# Designing a minibinder for a DUF4375 domain-containing protein

Target sequence: MTMAHEVLTVDDVLALVGELRPAANQLVRKSDVELGFVIYDAFSVRGLYDDYGSGNWGFSIALGGDAVVSTVLGRRLGIRGTRDEVRSALEAVDEYARLRLGPEYLAAHEAAYGS

Starting minibinder: MGIETLEGYLNFLAWAAEPENPVAKKLMKVVNRLFKKLRKEAPSELTFEQFIRYLKMMKEVVQEALEKGTEEAVKEFEKKLDKIVDEIIKELNQ

Co-folded model of the target and the binder:
Amino acid sequence: MTMAHEVLTVDDVLALVGELRPAANQLVRKSDVELGFVIYDAFSVRGLYDDYGSGNWGFSIALGGDAVVSTVLGRRLGIRGTRDEVRSALEAVDEYARLRLGPEYLAAHEAAYGS
Amino acid sequence: MGIETLEGYLNFLAWAAEPENPVAKKLMKVVNRLFKKLRKEAPSELTFEQFIRYLKMMKEVVQEALEKGTEEAVKEFEKKLDKIVDEIIKELNQ
Repeated sequence: MTMAHEVLTVDDVLALVGELRPAANQLVRKSDVELGFVIYDAFSVRGLYDDYGSGNWGFSIALGGDAVVSTVLGRRLGIRGTRDEVRSALEAVDEYARLRLGPEYLAAHEAAYGS
Repeated sequence: MGIETLEGYLNFLAWAAEPENPVAKKLMKVVNRLFKKLRKEAPSELTFEQFIRYLKMMKEVVQEALEKGTEEAVKEFEKKLDKIVDEIIKELNQ
């Protein structure tokens, strides 16, 4: 099908999160509209589908229960939660996590899973 | 990395167990209370080694309590986590 821009289901998003393994783990299907995972064994990430407008997938990183990384929320997904936009949002989450953790943590994580 | 990341991870484990797990909300309340104590009494930034070590200790205790799922497990969880928090506070203030 050439209609690759369809809005993803929660299971489609979880499949994309699965492509980030071993960085992403502890994948949780919370409902038809909500999911979660842990990235680099450090940050918990939650994804939420909002069908307001034409359907969006937004992601947040929980930091002590009161902090949200707004740069990867809704607006980067624009008005649609399509495969390309969700993939881009997940890449942004990954980039944020890498910047916060730093090279020493990332090397240790890679050693634990890459060998 | 800050202690807020540890709290977020522990809350995620309990959140993932809701609503089926009857003690998940109680565990989150304990986590939130003890992390308020930790933030009040210790610096917020952790070294890499500290973060990995503390996360491993706390994750094991939360997972054990979720597996048991009883009121007794919540009480044991609170005692164990409180002891871990006290040790962290002492270590970070040395």

Every structure and binding effect described here, however plausible, is computed rather than measured.

## Variant 1

Problem: How does the starting binder, our baseline, respond to E4P+Y9F+F51Y?

Solution: It ranks lower, with no reliable binding pose. In the baseline, binder Y9 hydrogen-bonds to target Q26 and lies against V38 and D41; binder E4 and F51 only graze the target. Phenylalanine lacks the bonding hydroxyl, and proline may disturb the first helix, but neither effect is isolated.

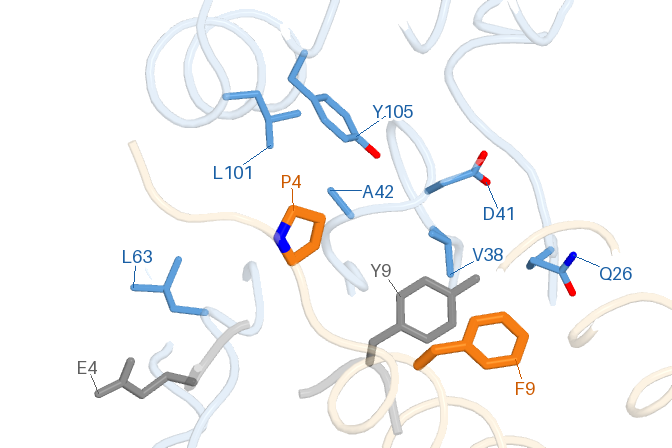
Y9F and E4P near target Q26, V38, D41 and L63, with old side chains gray, new ones orange and target residues blue. Only one of the repeated predictions is pictured each time, with dashes for its possible hydrogen bonds; some don't hold up in repeat predictions, and the text doesn't count them.

## Variant 2

Problem: What happens with E4F+A16I in the first helix?

Solution: The variant ranks far lower and cannot be placed confidently. Binder E4 brushes target L63 and G64, while binder A16 rests on target V28. Either bulkier replacement might crowd the interface.

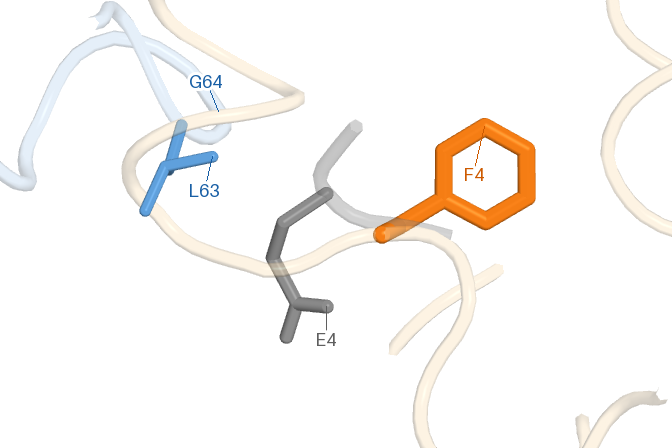
E4F overlaid on the baseline pose, beside target L63 and G64.

## Variant 3

Problem: How does Y9A+F12M fare?

Solution: It is far inferior by the score, and its pose is uncertain. Binder F12 ordinarily covers target V28, G36, F37, V38 and S44. Flexible methionine may fit this strand surface less well than a flat ring, while alanine removes both the ring and hydroxyl of binder Y9.

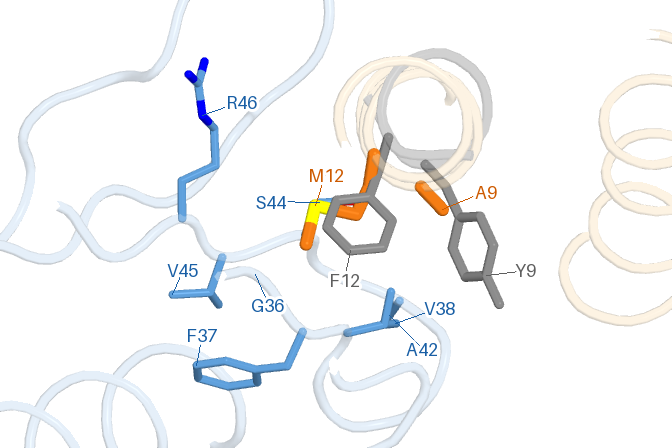
F12M and Y9A near target G36, F37, V38 and S44.

## Variant 4

Problem: What follows from two loop replacements, M1V+V23I?

Solution: The design ranks far lower, without a dependable pose. Binder M1 touches target Y105, whereas binder V23 has no lasting target contact. Both replacements stay hydrophobic, and the contacts do not explain so large a drop.

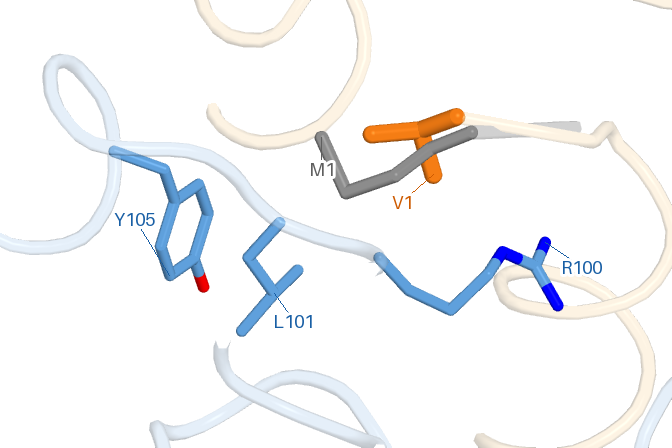
M1V overlaid on the baseline pose, near target L101 and Y105.

## Variant 5

Problem: Where does W15Y+K59R rank?

Solution: Far lower, with its placement unresolved. Binder W15 spreads across target K30, E34, G36 and R46 and makes a backbone hydrogen bond to K30. Tyrosine's smaller ring may cover too little, although binder K59, which skims target Q26, changes too.

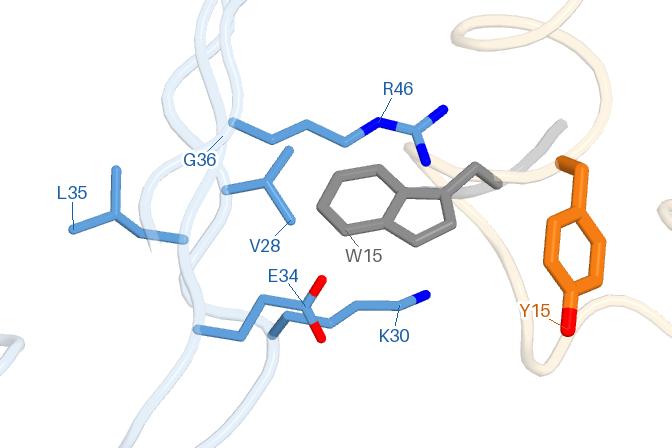
W15Y overlaid on the baseline pose, among target K30, E34, G36 and R46.

## Variant 6

Problem: What is the effect of F12H+E18A?

Solution: The variant is inferior by the score and has no trustworthy pose. Histidine may be too polar for binder F12's largely nonpolar site. Binder E18, in a loop, bonds to target K30 through backbone, which alanine need not prevent, though its negative charge disappears.

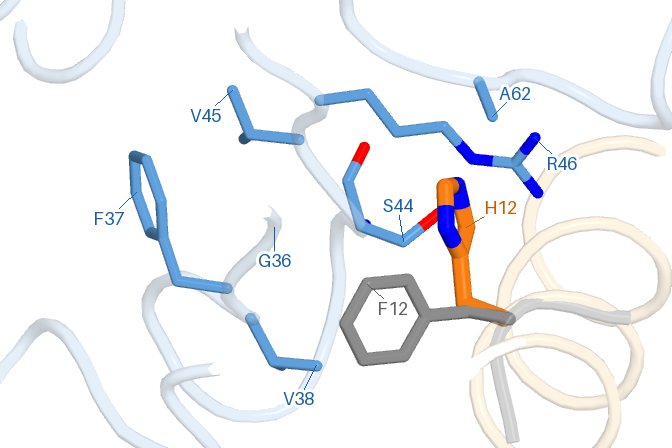
F12H overlaid on the baseline pose, against target G36, F37, V38 and S44.

## Variant 7

Problem: How does the first helix take L13M+A17K?

Solution: The pair ranks far lower, leaving the pose in doubt. Binder L13 and A17 only graze target Q26 and K30, respectively. A new lysine might repel K30, but such faint contacts settle little.

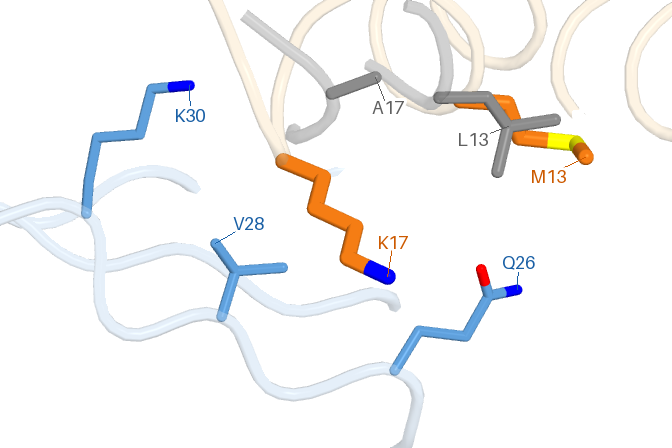
L13M and A17K overlaid on the baseline pose, near target Q26, V28 and K30.

## Variant 8

Problem: What does E4D+E18K+F48Y do?

Solution: It proves far inferior by the score, with no credible pose. E18K reverses a charge beside target K30, plausibly causing repulsion. E4D also shortens a peripheral side chain, and F48Y adds a hydroxyl to the binder ring lying on target Y105 and A108, so the cause stays open.

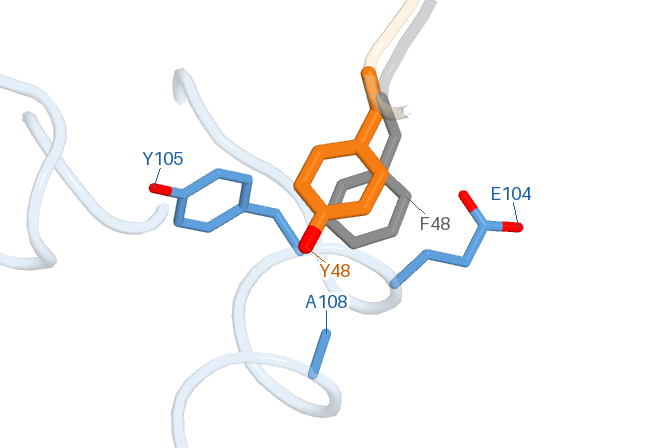
F48Y overlaid on the baseline pose, beside target Y105 and A108.

## Variant 9

Problem: How does E4M+W15N compare?

Solution: It ranks far lower, and no pose is convincing. Asparagine offers little of the surface that binder W15 lays between target K30 and R46. That seems likelier to matter than the replacement at marginal binder position 4, but the two are not separated.

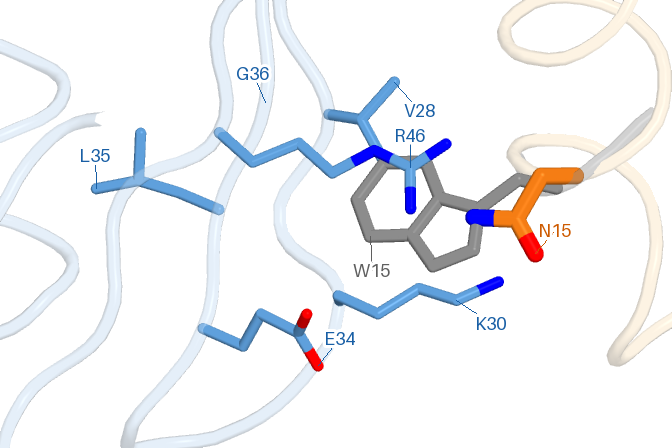
W15N overlaid on the baseline pose, among target K30, E34, G36 and R46.

## Variant 10

Problem: What comes of F12L+L55I?

Solution: By the score it is far inferior, and its placement is unreliable. Binder L55, in the third helix, scarcely meets target D41. Leucine keeps binder position 12 hydrophobic, which suggests that F12's size and flatness also count, though every replacement there has had a companion.

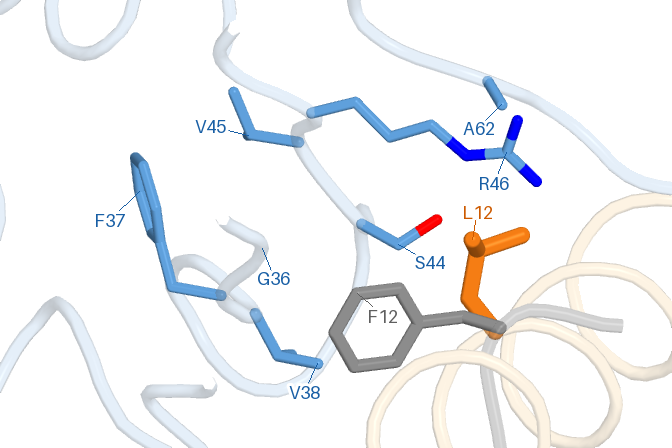
F12L near target G36, F37, V38 and S44.

## Variant 11

Problem: What is the result of E4A+F48Y?

Solution: The variant ranks higher and becomes the baseline. Binder A4 settles against target G64, which glutamate only brushed; a small, helix-friendly side chain may allow a closer approach. Binder Y48 retains the contacts with target Y105 and A108. Since variant 8 also contains F48Y, its drop probably involves its other replacements.

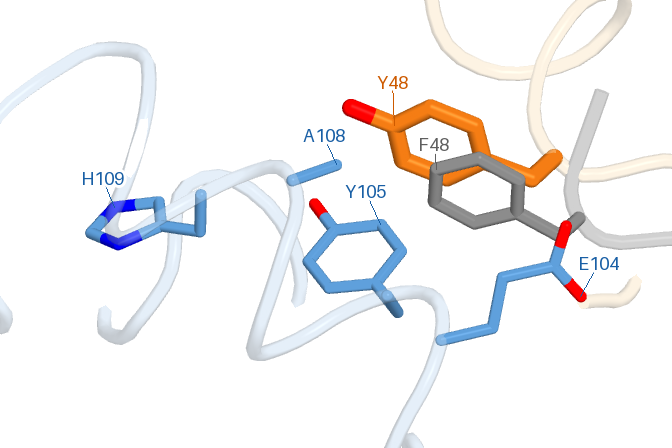
F48Y beside target Y105, A108 and H109.

## Variant 12

Problem: With E4A+F48Y in place, how does I3V+Y48L fare?

Solution: It is superior by the score, and both replacements carry forward. Binder position 3 has no stable target contact before or after, and binder L48 keeps target Y105 but gives up A108.

Elsewhere, binder Y9 gains a hydrogen bond to target D41 and contact with A42, and binder K59 forms a salt bridge with D41. Binder M1 leaves target Y105, and binder T5 leaves target A42. The gain may come from this resettling around D41.

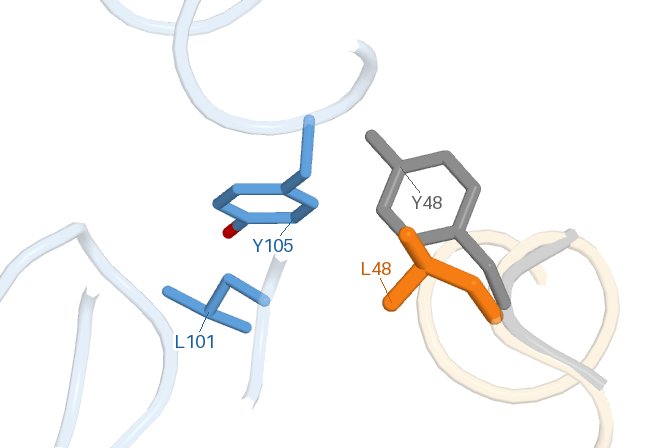
Y48L near target L101 and Y105, with the old binder overlaid on the new pose.

## Variant 13

Problem: What does E7F+Y9F+A16G do to this baseline?

Solution: It ranks far lower, with no secure pose. Y9F removes the hydroxyl from a binder residue bonding to target Q26 and D41. A16G removes the methyl resting on target V28 and may loosen the helix, while E7F puts a bulky ring by target G64. Any could contribute.

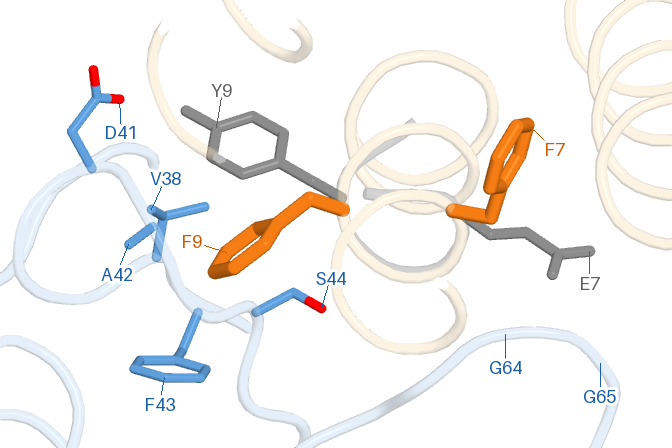
Y9F and E7F overlaid on the baseline pose, near target V38, D41 and G64.

## Variant 14

Problem: Where does L13V+L48V+K59Y stand?

Solution: It is far inferior by the score, and its pose is doubtful. Tyrosine cannot keep binder K59's salt bridge to target D41. Valine shortens the binder side chains by target Q26 and Y105 and suits helices less well than leucine, so several explanations compete.

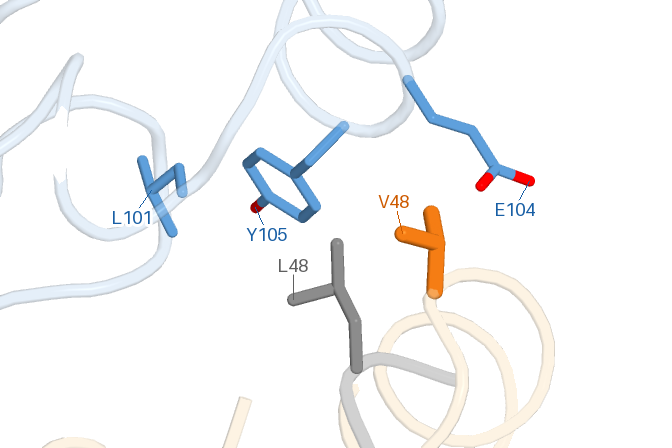
L48V near target L101, E104 and Y105.

## Variant 15

Problem: How does the binder respond to M1V+L48Y+F51H?

Solution: It ranks higher, giving a new baseline. Binder Y48 extends along a target helix over Y105, A108, H109 and A112, where leucine met only Y105. Binder H51 trades phenylalanine's contact with target A42 for one with Y105 and a hydrogen bond to D41's backbone, which phenylalanine's ring cannot make. Binder position 1 moves from target F43 and L101 to L101 and Y105.

Meanwhile, binder A4 gains contact with target G64, and binder I52 shifts from target Y105 to D41. Binder Y9 loses its D41 hydrogen bond and A42 contact. No replacement earns sole credit, but M1V, also present in variant 4, is evidently acceptable here.

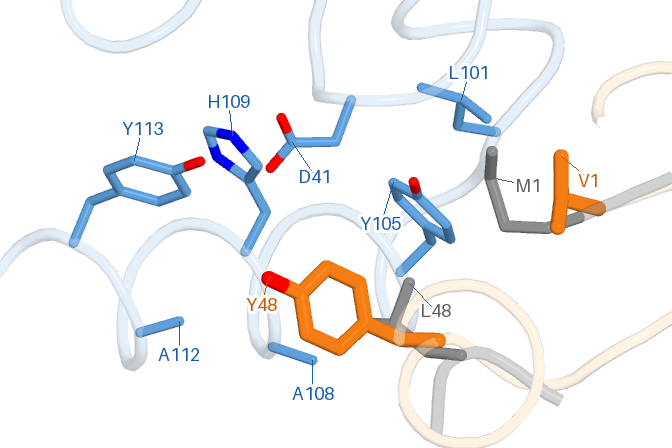
L48Y and M1V near target L101, Y105, A108, H109 and A112, with the old binder overlaid on the new pose.

## Variant 16

Problem: What happens with H51R+K59I in the third helix?

Solution: The variant ranks lower. Binder R51 keeps histidine's target contacts and adds packing and a backbone hydrogen bond at A42, while binder Y48 gains a hydrogen bond to target D41. However, binder position 59 loses its faint touch on target Q26, and binder W15 leaves target V28. Those losses, or the cost of ordering a flexible arginine, may outweigh the extra bonds.

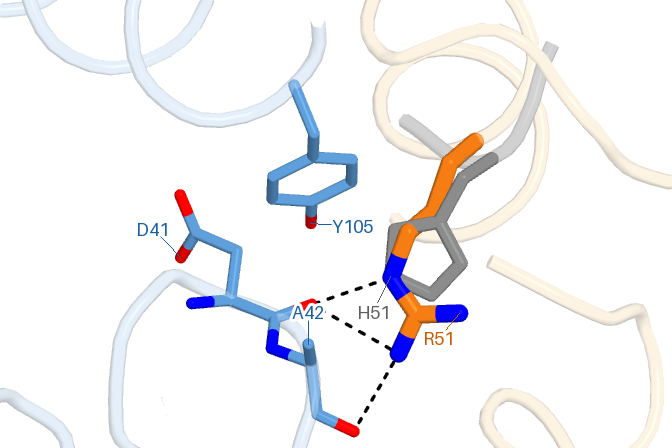
H51R beside target D41, A42 and Y105.

## Variant 17

Problem: How does A17Q+P19A compare?

Solution: It ranks about level, and the baseline stands. Binder A17 and P19 only skim target K30, and neither replacement keeps a steady contact. Binder W15 loses target V28, and binder E18 loses its backbone bond to K30, so neither contact looks essential. Losing V28 is therefore unlikely to explain variant 16 alone.

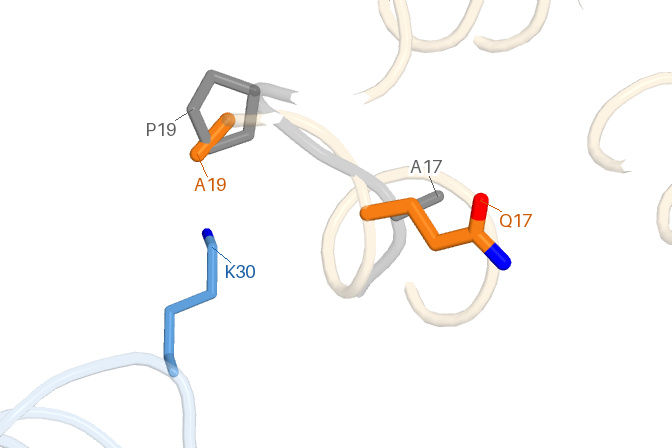
A17Q and P19A near target K30.

## What the predictions favor

The best design is variant 15, which carries M1V+I3V+E4A+F48Y+F51H relative to the start. It ranks far higher than the starting binder, and its predicted interface is confident.

Final sequence: VGVATLEGYLNFLAWAAEPENPVAKKLMKVVNRLFKKLRKEAPSELTYEQHIRYLKMMKEVVQEALEKGTEEAVKEFEKKLDKIVDEIIKELNQ

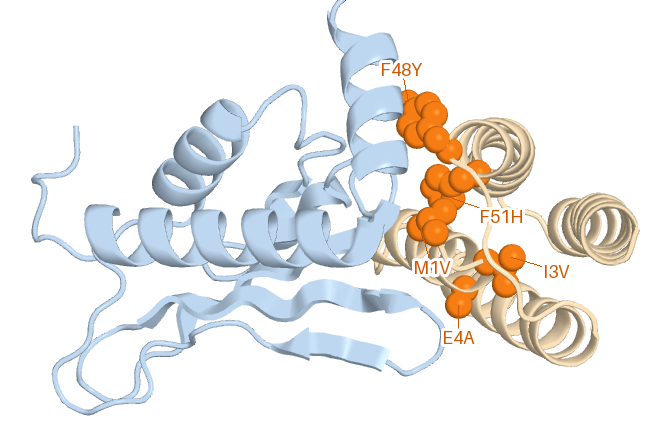
The final complex, with the target pale blue, the binder pale orange and side chains that differ from the start as orange spheres.

The predictions favor large aromatics from the binder's first helix on the target's strands: Y9 on V38 and D41, F12 across V28, G36, F37, V38 and S44, and W15 between K30 and R46. Every variant altering these ranks lower, though always with other replacements present. Small binder residues appear to suit the close approaches, with A4 at target G64 and A16 at target V28.

Against the target's helix, the favored arrangement is hydrophobic binder V1 on L101 and Y105, and binder Y48 reaching from Y105 to A112, although leucine also serves at 48. Compact, polar binder H51 links target Y105 to the backbone of D41, with binder I52 packing on D41.

The comparisons argue, tentatively, against shrinking the first helix's aromatics, removing binder Y9's hydroxyl, adding bulk at binder positions 4 and 16, or placing lysine near target K30. Extra hydrogen bonds alone do not ensure better predicted binding.